The target is a YkuD domain-containing protein from Pseudomonadota.

Target sequence: MIGRFWRRALAVGLVALATTSQGAAQSAPTATPAPASTPARFGTQTVSDDARATADWVATSHDNQSLPFLVIDKVNAVVFAFDGSGGLRGTAPALLGMAHGDASVPGIGQRKLATILPAERTTPAGRFKASLGHDFEQDILWIDYDAALSLHRVIVGRRVDNRAGRLASPTPSDNRISYGCVNVPPGFYDGVVKPLFTGTVGIVYILPETKPLRSVFAIPTGAAN

Starting binder: MLTKDQRRRIRVGMMFFEAGVLDSYSEEEIRGLRAFEDATERNPELFDEFMDKLEALYRRGRR

Predicted starting complex, target first:
């Protein structure tokens, strides 16, 4: 549990913001009578094919129903945060569950922490209706309340965990330390996530790492190109 | 028996304790806390007392 910022995380949080442009992101000339929507706007941000395909599908299909949304790319250990129109509001590295996997063990939210085996510590893939809540003296973003799955500020305190160093690492495998929750830099949480979700629910899209993207999300194959 | 909500609150509190302040306490203190967690599972009337203790330990360890 961290009540104070690690110095390196503040630097990481300041680098990753991409501004959005309004309205003009057209993928095709004027012939397509598409809905009045645009693809997700990443600016110059480096984005995996799967994260781009998911965010674009969300924005153009309105799967998010105009709610703010996150796209969590587990393979690259990164979170992208969008307003309800598909404008990118920020990005940050994340710490994820220790185990590689796309499913939660049934009933895991009811288990004592000490009984949760390393192989069970997955961050599940899926679409989650998320909302801010309070637990244990902090606000956190609940992703799956019944599974005790949340997104929260990085907790720095155990030297052996080196969570600040892991967040700053260019190697995504170093970011696999948690019981399944998504840990983000405090600056990203306070400056991006909390404002986006204050007073509303939102959607969190956690990308698979062991299954095909389209086995999790109904992204049309023909539209992706 | 503890309710689903009470179990989740203990789970989250223990997670924050472990990540944030575990290194501030001796092995004996940590064993005592885990024994209190086990006792609370058997005796749900201890829930508020356990959470108060966990919060106090967390706040002390974060100073």
């Amino acid at each position: 549990m961290i009540g104070r910022f690690w110095r390196r995380a503040l630097a990481v949080g300041l680098v990753a913001l991409a501004t959005t442009s309004q309205g003009a992101a057209q993928s095709a000339p004027t012939a397509t009578p598409a809905p009045a929507s645009t693809p997700a706007r990443f600016g110059t941000q480096t984005v995996s094919d799967d994260a781009r395909a998911t965010a674009d599908w969300v924005a153009t299909s309105h799967d998010n129903q105009s709610l703010p949304f996150l796209v969590i790319d587990k393979v690259n250990a990164v979170v992208f945060a969008f307003d309800g129109s598909g404008g990118l509001r920020g990005t940050a590295p994340a710490l994820l569950g220790m185990a590689h996997g796309d499913a939660s063990v049934p009933g895991i939210g009811q288990r004592k922490l000490a009984t949760i085996l390393p192989a069970e510590r997955t961050t599940p893939a899926g679409r989650f209706k998320a909302s801010l809540g309070h637990d244990f003296e902090q606000d956190i973003l609940w992703i799956d309340y019944d599974a005790a799955l949340s997104l929260h500020r990085v907790i720095v305190g155990r030297r052996v965990d080196n969570r600040a160093g892991r967040l700053a690492s260019p190697t995504p495998s170093d970011n696999r330390i948690s019981y399944g929750c998504v840990n983000v830099p405090p600056g990203f949480y306070d400056g991006v996530v909390k404002p986006l979700f204050t007073g509303t629910v939102g959607i969190v899209y956690i990308l698979p790492e062991t299954k095909p993207l389209r086995s999790v999300f109904a992204i049309p194959t023909g539209a992706a190109n | 028996m503890l309710t689903k909500d009470q179990r989740r609150r203990i789970r989250v509190g223990m997670m924050f304790f472990e990540a944030g302040v575990l290194d501030s306490y001796s092995e004996e203190e940590i064993r005592g806390l885990r024994a209190f967690e086990d006792a609370t599972e058997r005796n749900p009337e201890l829930f508020d007392e356990f959470m108060d203790k966990l919060e106090a330990l967390y706040r002390r360890g974060r100073r």

All structures and binding effects described here come from computation, with none measured in the laboratory.

We begin with p.Lys53Leu, p.Glu55Arg and p.Ala56Arg in the binder's third helix. Lys53 and Ala56 have no steady partner, while Glu55 rests against the target's Phe136, close to the like charge of Glu137. (Throughout, residues numbered above 100 belong to the target and the rest to the binder.) When introduced together, these changes are predicted to improve binding, and the variant becomes the current lead. Arg55 keeps the Phe136 contact and forms a salt bridge with Glu137, although Asp23 loses a hydrogen bond to the backbone of Arg159. Turning repulsion into attraction is the likeliest explanation, since Leu53 and Arg56 still make no lasting contact.

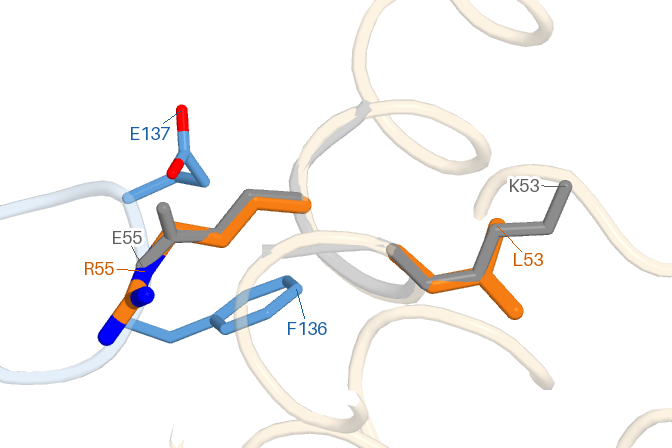
Binder changes p.Glu55Arg and p.Lys53Leu with target Phe136 and Glu137, showing old side chains in gray, new ones in orange and target residues in blue. In every panel, a dashed line is a polar contact in that particular model; the text goes by what most predictions agree on, which may be fewer bonds.

To this lead we add p.Ala19Gln, p.Ala39Glu and p.Leu46Gln. Ala19, in the first helix, only grazes the target's Ile155, Gly157, Arg158 and Arg163, and the other two have no steady contact. The predicted result is an improvement, and all three are carried forward. Gln19 lies against Ile155 and Arg163, so its longer, neutral side chain may fill space that alanine leaves open. Glu39 and Gln46 gain no partner, but indirect contributions remain possible.

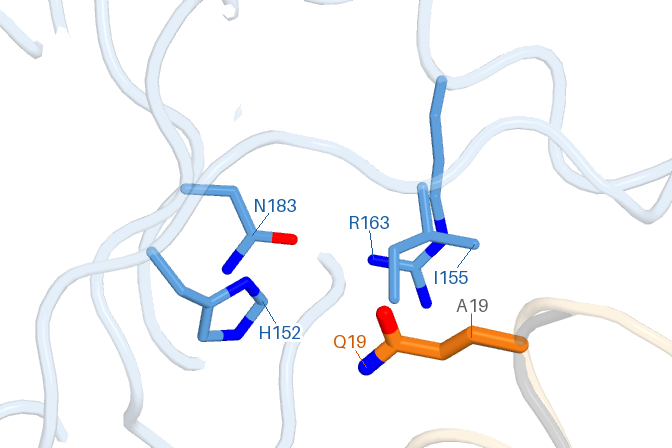
p.Ala19Gln near target Ile155 and Arg163, with the old binder laid onto the new pose.

Next come p.Arg7Lys and p.Arg11Leu, both in the first helix. Arg7 touches the target's Gln110, while Arg11 hydrogen-bonds to the backbone of Ile108 and contacts Ile116 and Ala148. The pair would seem to leave predicted affinity higher, and it joins the current lead. Lys7 retains Gln110, and Leu11 settles against Gly109 and Leu113. A nonpolar side chain may suit this greasy patch well enough to outweigh the lost hydrogen bond.

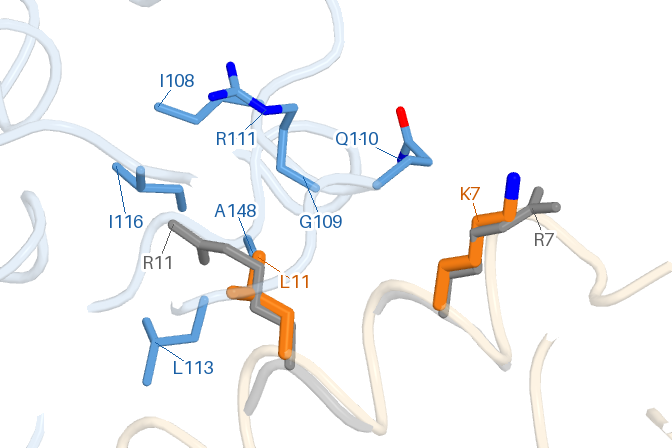
p.Arg11Leu and p.Arg7Lys near target Ile108, Gly109, Gln110 and Leu113.

Consider p.Arg9Leu, p.Met15Gln and p.Gly20Ala. Met15 leans on the target's Leu113, whereas Arg9 just brushes Asp135, and Gly20 brushes Ile155 and Gly157. These changes severely compromise predicted affinity and are dropped. The binder can no longer be placed reliably, so any explanation rests on the old contacts. A polar amide may be a poor partner for Leu113, or alanine may crowd the space at position 20.

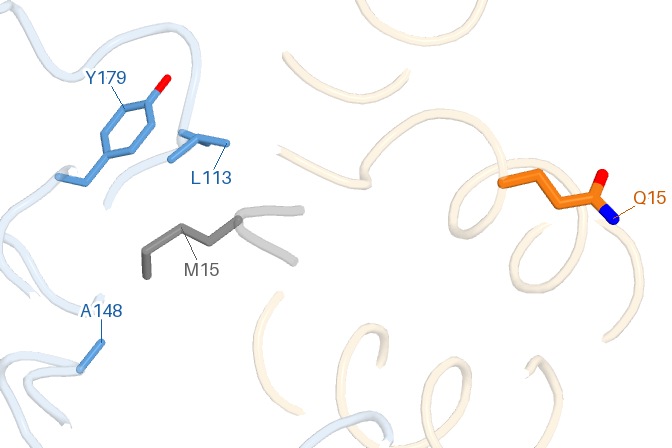
p.Met15Gln near target Leu113, with the variant laid onto the earlier pose.

Now take p.Lys7Arg and p.Gln19Glu. Lys7 contacts the target's Gln110, and Gln19 contacts Ile155 and Arg163. Modelled binding weakens sharply, so the lead stands. The binder shifts: Arg7 only skims Gly109 and Gln110, Arg8 loses Trp142 and its hydrogen bond to Tyr145, and Val12 leaves Asp135. One might expect Glu19 to form a salt bridge with Arg163, but it makes only a backbone hydrogen bond. Burying a charge beside Ile155 may be costly, though Arg7 could share the blame.

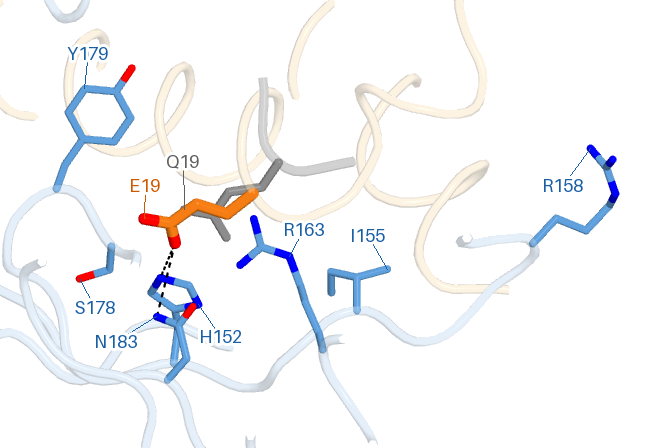
p.Gln19Glu near target Ile155, Arg158 and Arg163.

Another variant combines p.Phe16Trp and p.Glu41Lys. Phe16 sits among the target's Phe136, Gln138, His152 and Ile155, and Glu41, in the second helix, touches Lys112. The pair has essentially no effect on predicted binding and is not kept. Trp16 holds all the old partners except His152, while Lys41 has none. The site apparently accepts a larger aromatic ring, and the contact at position 41 looks dispensable.

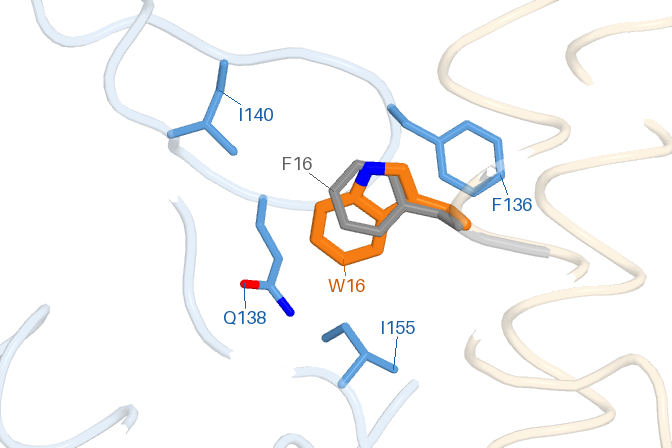
p.Phe16Trp near target Phe136, Gln138 and Ile155, with the old binder laid onto the new pose.

We turn to p.Lys4Pro, p.Leu11Arg and p.Leu22Ser. On the target, Lys4 meets Gln110, Leu11 meets Gly109 and Leu113, and Leu22 meets Arg158. The prediction is a setback, and the lead is unchanged. Arg11 regains its hydrogen bond to the Ile108 backbone and touches Ile108, Leu113, Ile116 and Ala148. However, Pro4 and Ser22 hardly reach their partners, and Glu18 loses Leu113. Both comparisons at position 11 favor the design with leucine, although neither isolates it, and the shorter side chains at 4 and 22 may also matter.

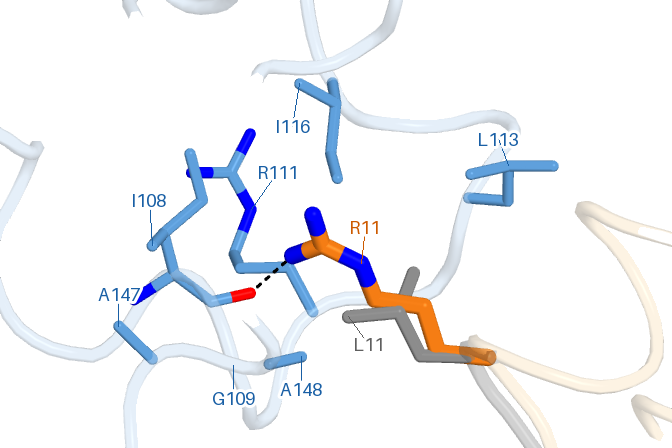
p.Leu11Arg near target Ile108, Leu113, Ile116 and Ala148.

Consider next p.Lys4Asn and p.Glu18Phe. Lys4 touches the target's Gln110, while Glu18 lies against Leu113 and Tyr179 and hydrogen-bonds to the latter. Computed affinity appears to stay about where it was, and we retain the current lead. Asn4 still reaches Gln110, and Phe18 keeps only Leu113. Either the Tyr179 hydrogen bond contributes little or nonpolar contact makes up for it.

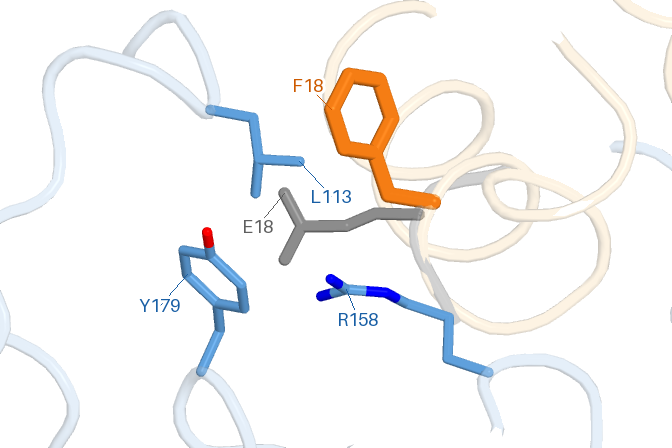
p.Glu18Phe near target Leu113, Arg158 and Tyr179.

The following variant carries p.Met15Thr and p.Asp52Arg. Met15 contacts the target's Leu113, and Asp52 has no steady partner. The pair greatly compromises predicted affinity and is discarded. No dependable binding arrangement emerges. Threonine is shorter and more polar than methionine, and its branching suits helices poorly, so position 15 is the more obvious suspect. An effect of the charge reversal at 52 cannot be excluded.

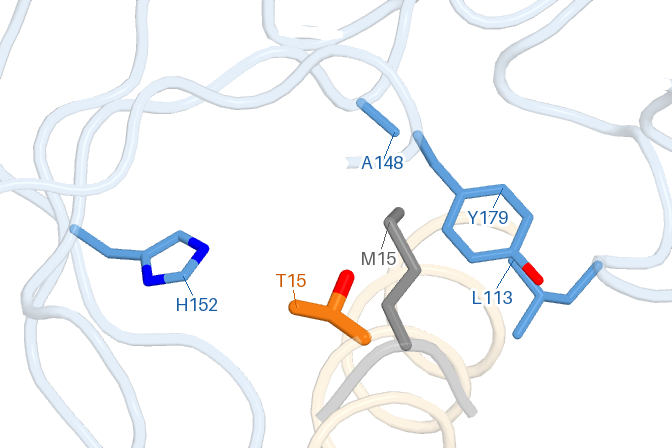
p.Met15Thr near target Leu113 and His152, with the variant laid onto the earlier pose.

Now we try p.Arg8Thr, p.Val12Thr and p.Asp38Asn. Arg8 forms a salt bridge with the target's Asp135, lies against Trp142, Tyr145 and Ala148, and hydrogen-bonds to Tyr145. Val12 touches Asp135, and Asp38 makes a salt bridge with Lys112. Predicted binding weakens drastically, and the changes are set aside. The binder's position becomes uncertain. Removing the charges behind two salt bridges is a plausible cause, and threonine also lacks arginine's reach across the aromatic rings.

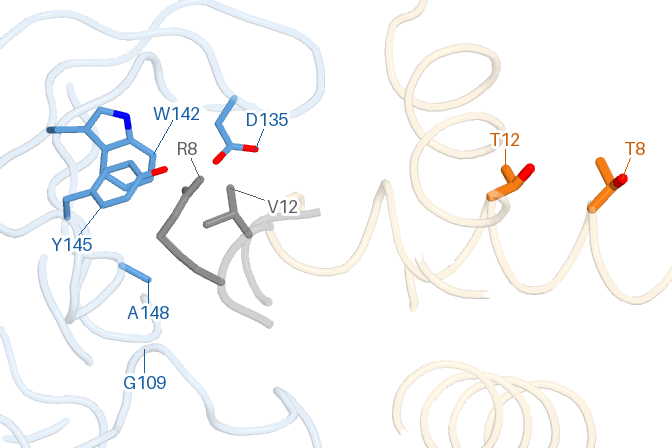
p.Arg8Thr and p.Val12Thr near target Asp135, Trp142 and Tyr145, with the variant laid onto the earlier pose.

Compare p.Arg8Leu, p.Val12Asp and p.Leu54Trp. Arg8 and Val12 have the partners just described, and Leu54 rests against the target's Phe136. This combination is predicted to impair binding severely, leaving the lead in place. There is no trustworthy model of the complex. Leucine, like threonine, cannot form the salt bridge at position 8. In addition, Asp12 would put a negative charge beside Asp135, and Trp54 may be too bulky.

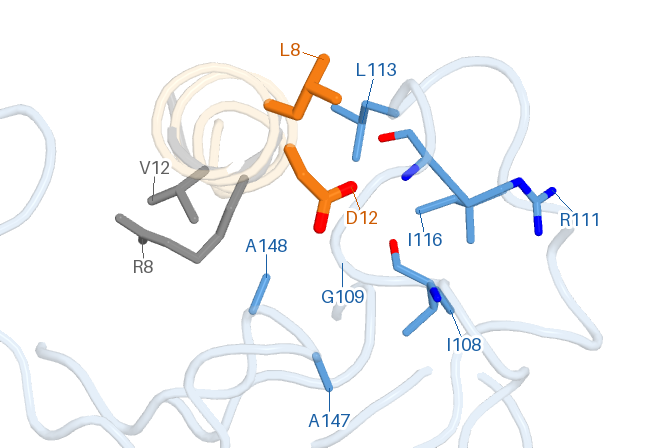
p.Arg8Leu and p.Val12Asp with target residues including Ile108, Leu113 and Ala148, the variant laid onto the earlier pose.

Next are p.Gly13Met, p.Asp23Glu and p.Arg59Lys. Gly13 grazes the target's Phe136, Asp23 touches Arg158, and Arg59 lies against Glu137 in a salt bridge. The computed outcome is a major setback, and none is adopted. Locally things look reasonable: Met13 contacts Phe136, Glu23 adds a hydrogen bond to the Val160 backbone, and Lys59 keeps the salt bridge. Yet the binder moves, so that Val12 takes over Trp142 from Arg8, Phe16 loses Gln138, and Gln19 loses Ile155. Methionine may act as a wedge where glycine allows a close approach.

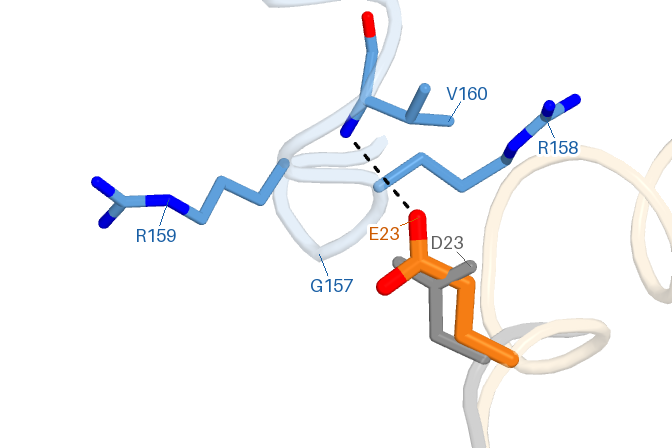
p.Asp23Glu near target Arg158, Arg159 and Val160.

Take p.Lys4Thr, p.Gln19Glu and p.Tyr58Leu. Lys4 contacts the target's Gln110, Gln19 contacts Ile155 and Arg163, and Tyr58 covers Phe136 and Glu137. These seem to leave predicted affinity far lower, so the lead remains. The binder shifts, and none of the new residues finds a steady partner. As in the earlier Glu19 variant, Arg8 loses Trp142 and its Tyr145 hydrogen bond, and Val12 loses Asp135. The repetition casts suspicion on Glu19, though removing the ring at 58 may contribute.

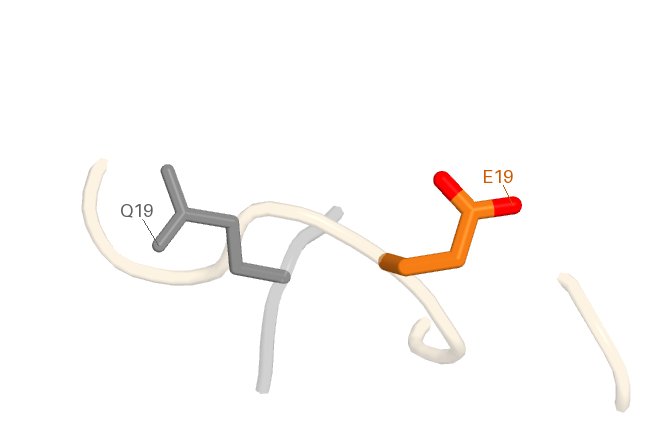
p.Gln19Glu, with the old binder laid onto the new pose and no target residue near enough to draw.

We move to p.Arg9His and p.Tyr58Glu. Arg9 lightly touches the target's Asp135, and Tyr58 lies against Phe136 and Glu137. The pair strongly compromises modelled affinity and is dropped. Neither new residue holds a contact, and as the binder shifts, Arg8 loses Trp142, Glu18 loses Tyr179, and Gln19 loses Ile155. Like leucine, glutamate offers Phe136 no aromatic partner, and it may also repel Glu137.

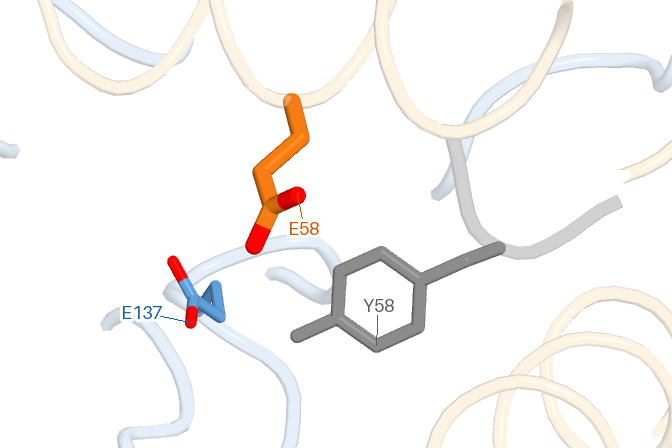
p.Tyr58Glu and target Glu137, with the old binder laid onto the new pose.

Consider p.Met15Ser, p.Gln19Asp and p.Met51Asn. On the target, Met15 touches Leu113, Gln19 touches Ile155 and Arg163, and Met51 touches Phe136. Predicted binding weakens greatly, and the lead stays. The binder cannot be positioned with confidence. Two nonpolar contacts are exchanged for small polar groups and an acid again occupies position 19, so any of the three could be responsible.

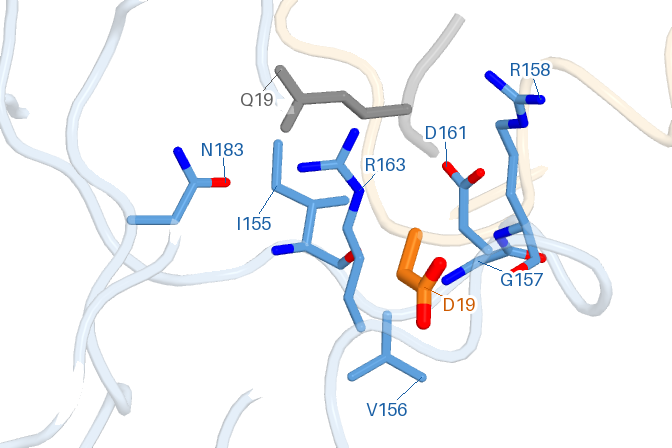
p.Gln19Asp near target Ile155, Arg158 and Arg163, with the variant laid onto the earlier pose.

The best design overall is therefore the third variant, which carries p.Arg7Lys, p.Arg11Leu, p.Ala19Gln, p.Ala39Glu, p.Leu46Gln, p.Lys53Leu, p.Glu55Arg and p.Ala56Arg. It is predicted to bind far better than the starting design, with a confidently modelled interface.

Final binder: MLTKDQKRRILVGMMFFEQGVLDSYSEEEIRGLRAFEDETERNPEQFDEFMDLLRRLYRRGRR

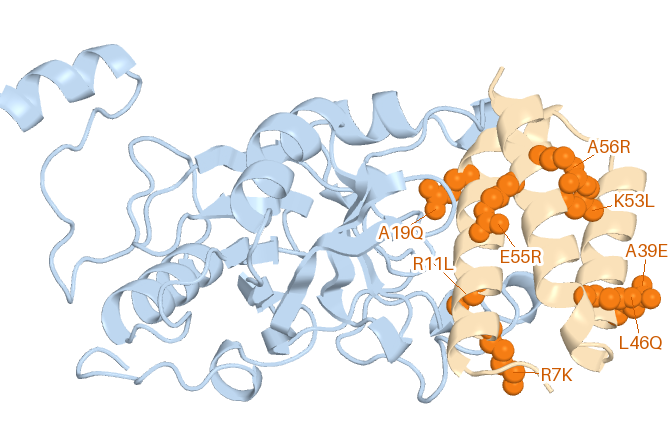
The final complex, with the target pale blue, the binder pale orange and side chains that differ from the start as orange spheres.

What does this target want? Because the changes came in groups, each preference is an inference. Along the binder's first helix, the predictions favor arginine at 8 to engage the target's Asp135, Trp142 and Tyr145, with valine beside it at 12. They favor nonpolar Leu11 and Met15 against Leu113, an aromatic ring at 16 near Phe136 and Ile155, and neutral glutamine at 19 against Ile155 and Arg163. Position 18 appears more tolerant.

On the second helix, the favored design keeps Asp38 paired with the target's Lys112. On the third, it surrounds Phe136 with Met51, Leu54 and Tyr58, and meets Glu137 with positive charges at 55 and 59.

The predictions argue against polar residues at 15, acids at 19, negative charge beside the target's Asp135 or Glu137, losing Arg8 or Tyr58, and probably added bulk at 13. A new local contact seems worth having only if the rest of the binder stays seated.